Side-chain choices for a minibinder against a Phascolarctobacterium DUF3427 protein

The target was a DUF3427 domain-containing protein from Phascolarctobacterium, and the sequence used may represent a single domain of it. The site lay across several beta strands and their neighboring loops.

Target sequence: FYHGFKLYGSYTRKDVCRILNWAKDESAVVYGYRVKYSTCPIFVTYKKDENISESTKYDDRFASPTIFNWQTRSRVNIDSPEVVAIEQPETLKLLFIKKSDAEGSEFYFMGEMLHKQSIGTTITGNKGEKLSIVQMFYEMKTPVEAKIYDYFEG

The binder was a helical miniprotein of 68 residues, starting from this sequence: MEELRRLLRRARRVSDGEFPEVARQFRAAMREAERRGEVGPEVSNIYAQFEVDDVAYERRQARRRARQ

Predicted starting complex, target first:
Amino acid sequence: FYHGFKLYGSYTRKDVCRILNWAKDESAVVYGYRVKYSTCPIFVTYKKDENISESTKYDDRFASPTIFNWQTRSRVNIDSPEVVAIEQPETLKLLFIKKSDAEGSEFYFMGEMLHKQSIGTTITGNKGEKLSIVQMFYEMKTPVEAKIYDYFEG
Amino acid sequence: MEELRRLLRRARRVSDGEFPEVARQFRAAMREAERRGEVGPEVSNIYAQFEVDDVAYERRQARRRARQ
């Protein structure tokens, strides 16, 4: 178990907040992640609709069983307090992934992540404006099991 | 961009004794690309591939130490 979570166990966003003893914080539901109490649960839908390509060009995806690529919400840059907080070694990063929105509301717990690097960059907004984001690279503390990795890549 | 790709290829071919220096060069080139605002999806992907190699190197070194 990692901090009350079973590796590859299934959890809703509410389950995660309850296990972390958070007071029902809806912000984690809205943005897909929240940094609070030196902990950052991150929720990812691995396969998005194919037609949402431009604003999601920096995909949240494994580069291997050991490296997970992830990006922040828009209008965040390398100096934003949430980025600084996520980058702290003492901030616990917990990854929860579902393969697609068709799988319902539960996410598989993929384990703890160790921050490797952040890169400030931009995406194009709906009106053609450039919006700041931060691309992050994480090492999986426990490399993803081959069967589970193949499930998400397949 | 070409410099980052060249350094990535070199990092994959050098011995474990040489890897740290190539990695330092790669990270310096990446910082320069970030400073110039030249980080797009392709550059991010190249960096992700480098991190895969770096983690593999670190794990090999940890195994060598455990055998001693």

All structures and binding effects described here came from computation, and none was measured. Each round put one or more mutations into the parent sequence, meaning the best binder up to that point, and compared the variant with it.

1. This round put arginine in place of Pro41 and serine in place of Ala48, both in the binder's third helix. Judged against the parent sequence, the variant's predicted hold on the target was looser. Neither binder could be placed reliably on the target, so contacts could not explain the result, and neither mutation could be blamed individually. Both were dropped.

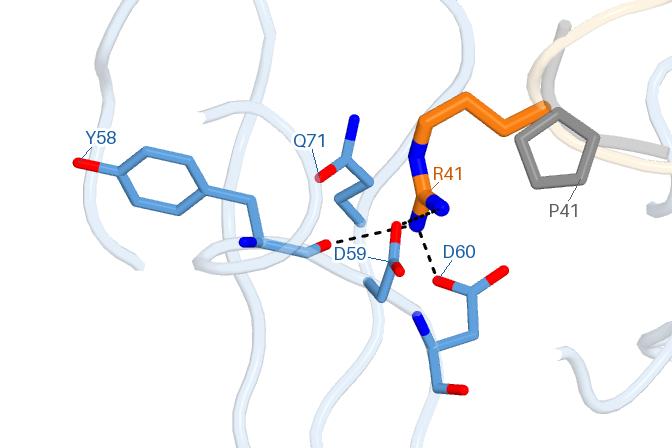
Arginine in place of Pro41, with the old binder laid onto the new pose, showing the old side chain in gray, the new one in orange and target Tyr58, Asp59, Asp60 and Gln71 in blue. Dashes in these pictures mark polar contacts in a single prediction; some don't hold up in repeat predictions, and the text doesn't count them.

2. With methionine in place of Tyr47, also in the third helix, the binder was predicted to bind more loosely. The mutation traded an aromatic ring and its hydroxyl for a flexible nonpolar chain, but the binding geometry was uncertain before and after, leaving no structural explanation. The parent sequence stayed as it was.

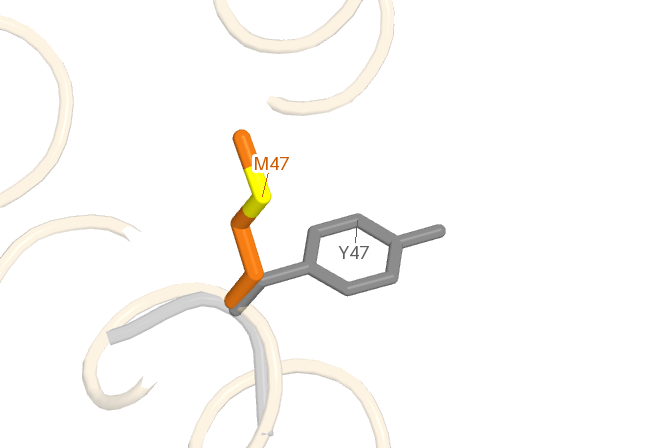
Methionine in place of Tyr47, with the old binder laid onto the new pose and no target residue close enough to draw.

3. For the variant with threonine in place of Tyr47 and phenylalanine in place of Ala48, binding was expected to deteriorate. The pair shifted aromatic bulk one position along the third helix and introduced a beta-branched residue, which helices generally tolerate poorly. There was again no trustworthy pose in which to check either effect, and neither mutation was kept.

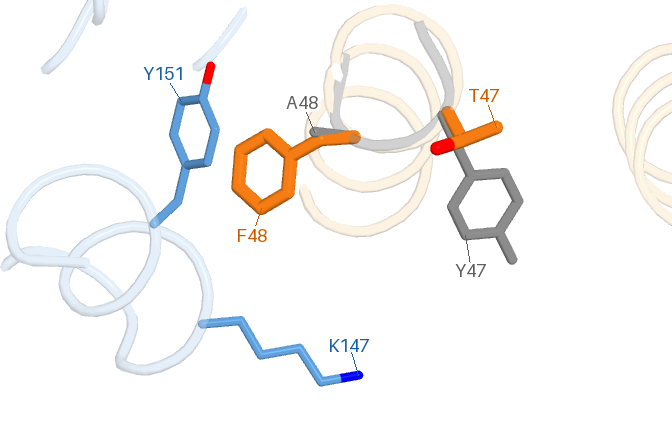
Threonine in place of Tyr47 and phenylalanine in place of Ala48, with the old binder laid onto the new pose near target Lys147 and Tyr151.

4. Looking at glutamine in place of Pro41, the computed verdict was unfavorable. Proline often suits the start of a helix, so removing it may have cost some local order. With no dependable model of either complex, that remained a guess. Pro41 stayed.

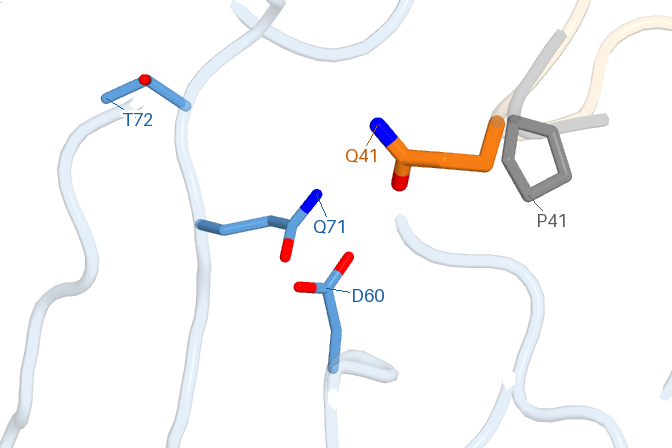
Glutamine in place of Pro41, with the old binder laid onto the new pose near target Asp60, Gln71 and Thr72.

5. The binder with leucine in place of Glu51, in the third helix, was a far stronger predicted hit than the parent sequence. The complex now had a well-defined pose, in which Leu51 rested against target Ile67 and Phe137. Burying a carboxylate against such nonpolar side chains is costly, whereas leucine can shield them from water, which probably explains the gain. Leu51 was carried forward.

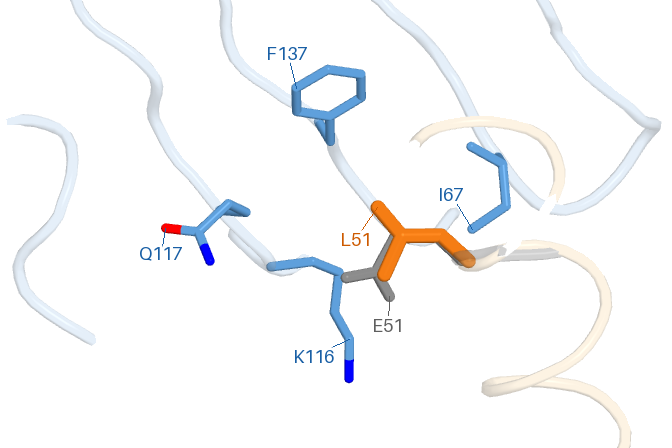
Leucine in place of Glu51, with target Ile67, Lys116, Gln117 and Phe137.

6. This round put tryptophan in place of Pro41 and lysine in place of Val55, both in the third helix. The modelled hold on the target was far looser than the parent sequence's. Pro41 had sat against target Lys57 and Tyr58, and Val55 against target Ile67 and Glu139, but the variant had no reliable pose. The indole may have crowded the target loop, or lysine may have brought charge too near target Ile67, even with a glutamate close by. The two effects could not be separated, and both mutations were discarded.

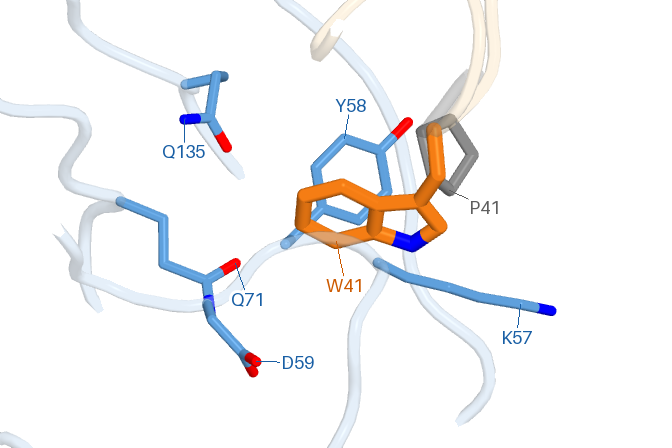
Tryptophan in place of Pro41, with the variant laid onto the earlier pose beside target Lys57, Tyr58, Asp59, Gln71 and Gln135.

7. With histidine in place of Tyr47 and phenylalanine in place of Gln49, the binder was predicted to bind far more loosely. Tyr47 had hydrogen-bonded to target Gln117 and leaned on both it and Phe137, while Gln49, further along the helix, only grazed target Ala63. The variant could no longer be positioned with confidence. Smaller, more polar histidine may have covered target Phe137 poorly, although the accompanying phenylalanine could also have contributed. Neither was retained.

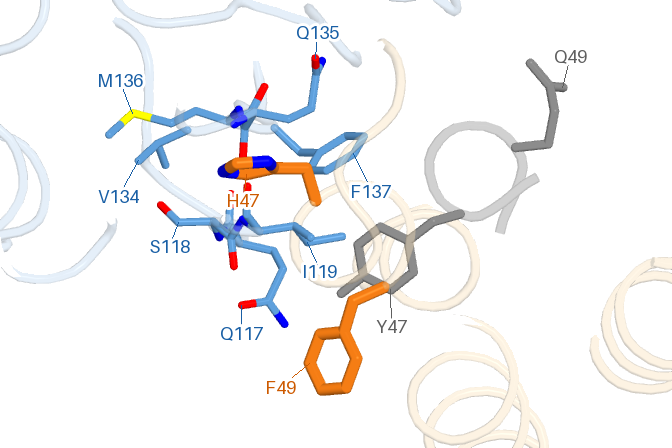
Histidine in place of Tyr47 and phenylalanine in place of Gln49, with the variant laid onto the earlier pose near target residues including Gln117, Ile119 and Phe137.

8. For proline in place of Glu34, in the second helix, binding was expected to deteriorate sharply. Glu34 had only brushed target Ser118 and Ile119, and proline made no consistent contact. Binder Val39, in the following loop, lost its packing against target Ile119 and its backbone hydrogen bond to target Thr121, while binder Val55 gained a contact with target Thr66. Proline lacks the amide hydrogen needed within a helix, so it may have distorted this one and displaced the loop. Glu34 stayed.

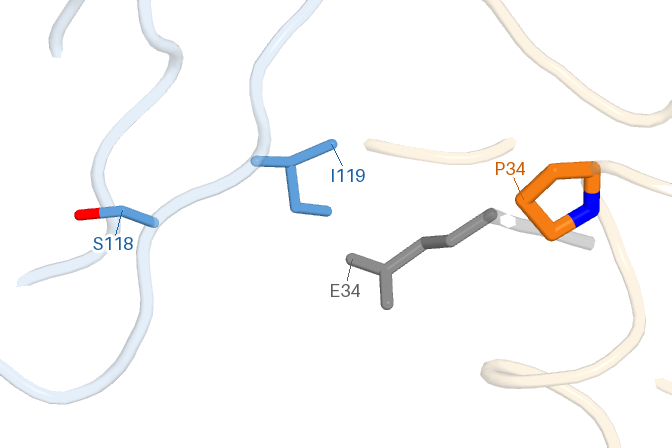
Proline in place of Glu34, with target Ser118 and Ile119.

9. Looking at leucine in place of Val52, in the third helix, the computed verdict was strongly unfavorable. Valine had nestled against target Ala63, Ser64 and Ile67, and with leucine the pose became uncertain. Both side chains are nonpolar, so shape was the likelier problem, with too little room for leucine's longer reach. The parent sequence kept Val52.

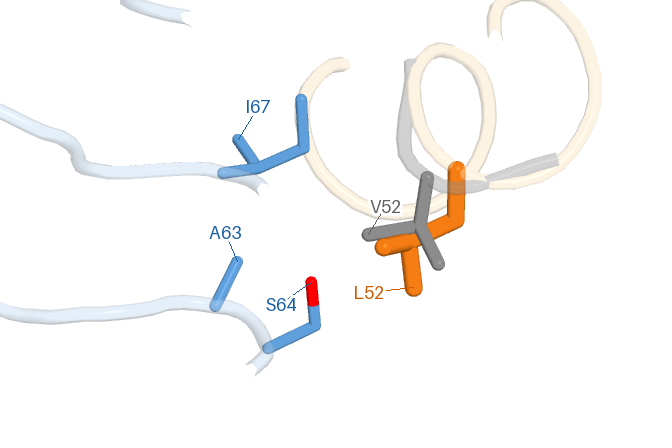
Leucine in place of Val52, with target Ala63, Ser64 and Ile67.

10. The binder with glutamine in place of Glu34 was a far weaker predicted hit than the parent sequence. The mutation removed a charge while nearly preserving shape, yet no dependable pose remained. Glutamate's marginal contact with target Ser118 and Ile119 did not explain so large a loss. Its charge may have mattered within the arginine-rich binder itself. The mutation was dropped.

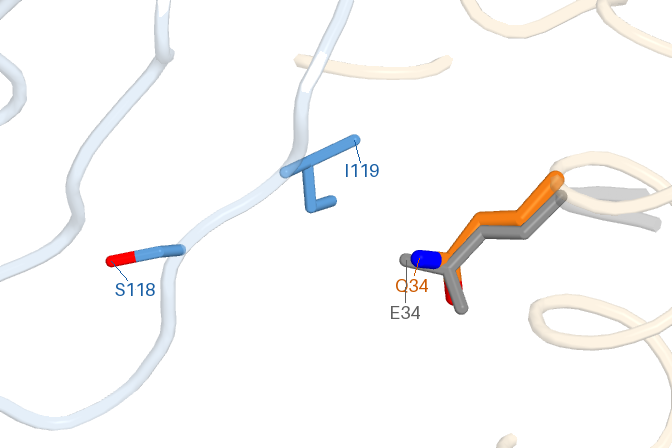
Glutamine in place of Glu34, with target Ser118 and Ile119.

11. This round put threonine in place of Gly40, in the loop between the second and third helices. Judged against the parent sequence, the predicted hold was firmer. Both residues only skimmed target Tyr58, but binder Glu34 gained a hydrogen bond to the backbone of target Gly120, and binder Val39 gained packing against target Thr121. Threonine allows less backbone freedom than glycine, so it may have steadied the loop and positioned its neighbors. Thr40 joined Leu51 in the parent sequence.

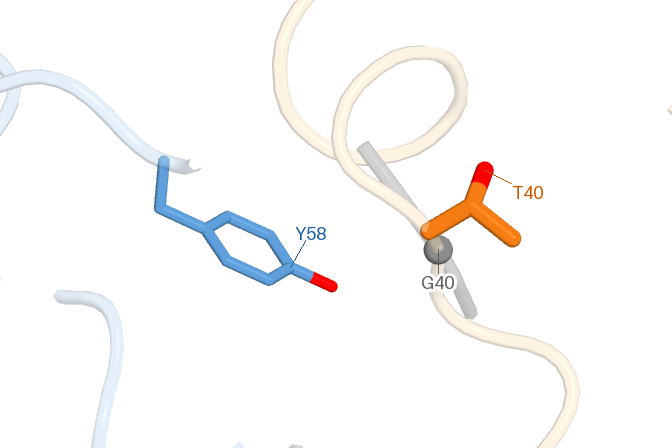
Threonine in place of Gly40, with target Tyr58.

12. With phenylalanine in place of Thr40, the binder was predicted to bind more loosely. Despite its size, the ring made only glancing contact with target Tyr58. Both gains of the previous round disappeared and binder Tyr47 lost contact with target Ile119, although binder Val55 picked up target Thr66. This suggested that position 40 mattered more for loop shape than for direct packing. Thr40 was kept.

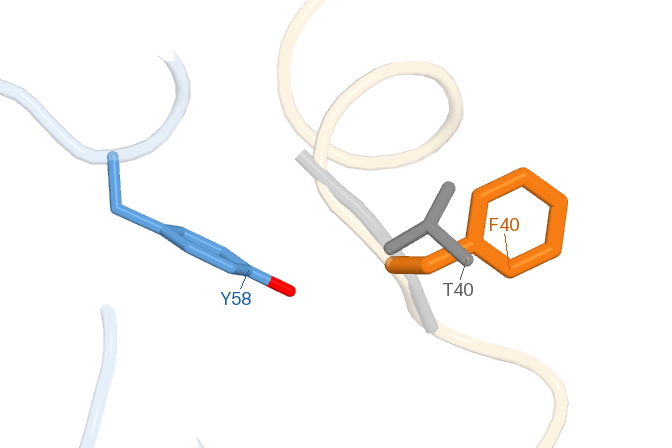
Phenylalanine in place of Thr40, with target Tyr58.

13. For tyrosine in place of Pro41, binding was expected to deteriorate greatly. Proline had fitted against target Thr56, Lys57 and Tyr58, whereas tyrosine merely grazed target Asp59 and Ile123. Binder Val39 lost its backbone hydrogen bond to target Tyr58 and its packing against target Thr121, and binder Glu34 lost its bond to target Gly120. The large ring apparently could not occupy proline's compact seat and unsettled the neighboring segment. It was not carried forward.

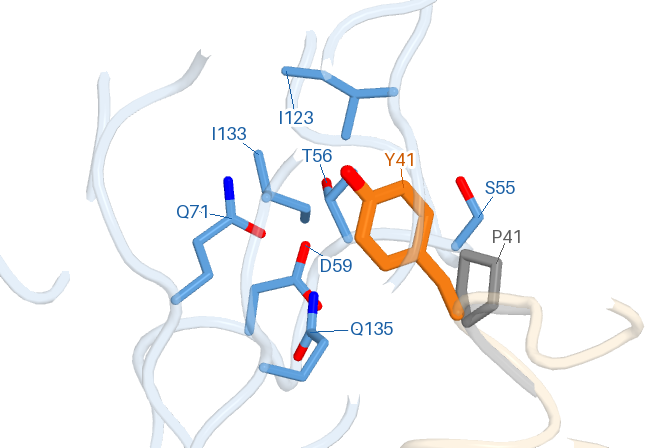
Tyrosine in place of Pro41, with target residues including Thr56, Asp59 and Ile123.

14. Looking at methionine in place of both Arg27 and Tyr47, the computed verdict was favorable. Arg27, in the second helix, had made no lasting contact, while Met27 lay against target Gln117. Met47 gave up tyrosine's hydrogen bond to that glutamine but still touched target Gln117, Ile119 and Phe137. Binder Arg31 gained hydrogen bonds to target Gln117 and the backbone of Ser118, and binder Leu51 also reached the glutamine. The flexible methionines may have let both helices settle around it. Met47 alone had fared worse in round 2, but in a different parent sequence, so neither mutation could take sole credit. Both were carried forward.

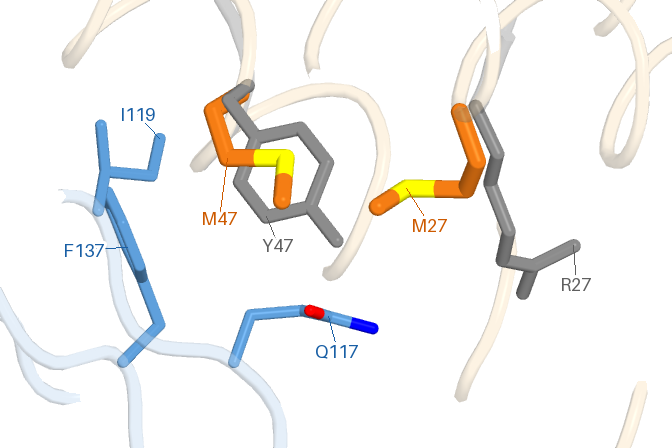
Methionine in place of both Arg27 and Tyr47, with target Gln117, Ile119 and Phe137.

15. The binder with methionine in place of Asn45, in the third helix, was predicted to be a hit comparable to the parent sequence. Neither side chain engaged the target consistently, so the added nonpolar surface presumably had nothing to cover. Asn45 was left in place.

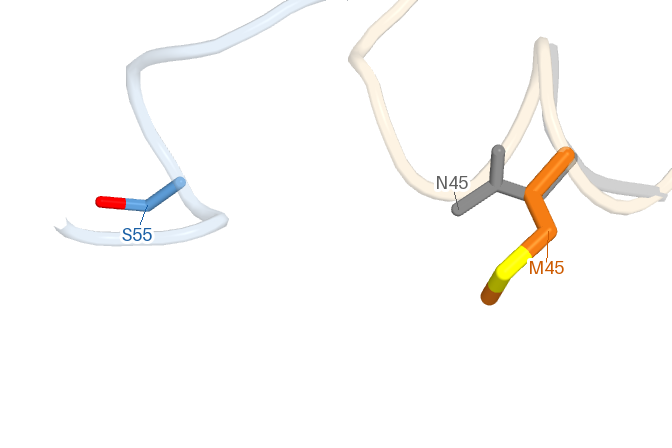
Methionine in place of Asn45, with target Ser55.

16. This round put leucine in place of Glu34 and valine in place of Leu51. Against the parent sequence, the modelled hold was far looser. Leu34 still touched target Ile119 but could not reproduce glutamate's hydrogen bond to the Gly120 backbone. Val51 kept leucine's partners, target Ile67, Gln117 and Phe137, and both it and binder Val55 reached target Lys116. In the second helix, however, Met30 lost target Ile119, and Arg31 lost its bonds to target Gln117 and Ser118. That helix seemed to have lost its footing, though either mutation could have been responsible. Both were dropped.

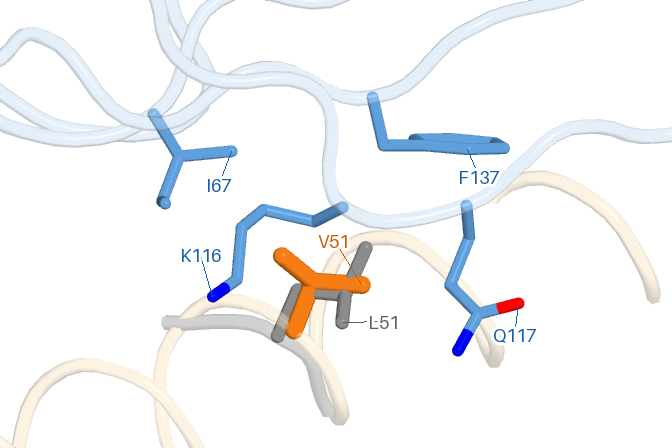
Valine in place of Leu51, with target Ile67, Lys116, Gln117 and Phe137.

The best design overall was the one from round 14, carrying Met27, Thr40, Met47 and Leu51. It was predicted to bind far better than the starting sequence, with a confidently modelled interface.

Final sequence: MEELRRLLRRARRVSDGEFPEVARQFMAAMREAERRGEVTPEVSNIMAQFLVDDVAYERRQARRRARQ

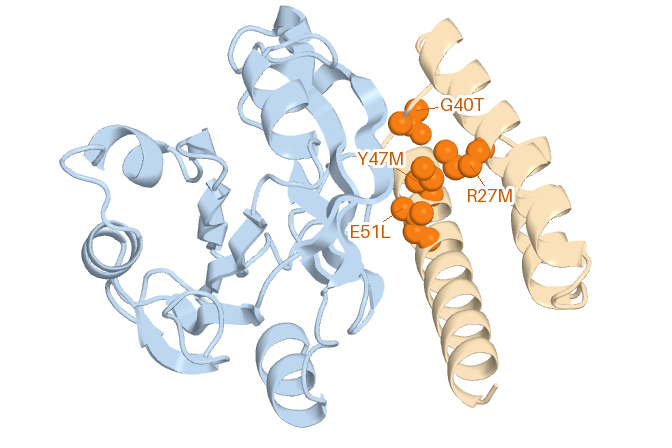
The whole final complex, with the target in pale blue, the binder in pale orange and the side chains that differ from the start as orange spheres.

Above all, the predictions favored a nonpolar face on the binder's third helix, covering target Ile67, Ile119 and Phe137. Leucine at position 51 gave the clearest single gain, supported by Met47, Ala48 and a compact valine at 52. Further along, binder Val55 lay against target Glu139, and binder Glu58 and Arg59 formed salt bridges with target Lys116 and Glu139, respectively. Arg59 also bonded to the backbone of target Met140, while Glu58 sat near the like charge of target Glu139. Neither charged binder position was varied, so their value remained untested.

Along the target strand from Gln117 to Thr121, the favored arrangement combined packing from binder Met27, Met30 and Val39 with hydrogen bonds from Arg31, Glu34 and the Val39 backbone. Beside target Tyr58, the models preferred threonine at binder position 40 and proline at 41, with Ser44 also in contact.

The predictions argued against glutamate at binder position 51, the longer leucine at 52, aromatic bulk at 40 or 41, and replacing Glu34, even with glutamine. Extra nonpolar surface at position 45, which made no steady contact with the target, brought no predicted benefit.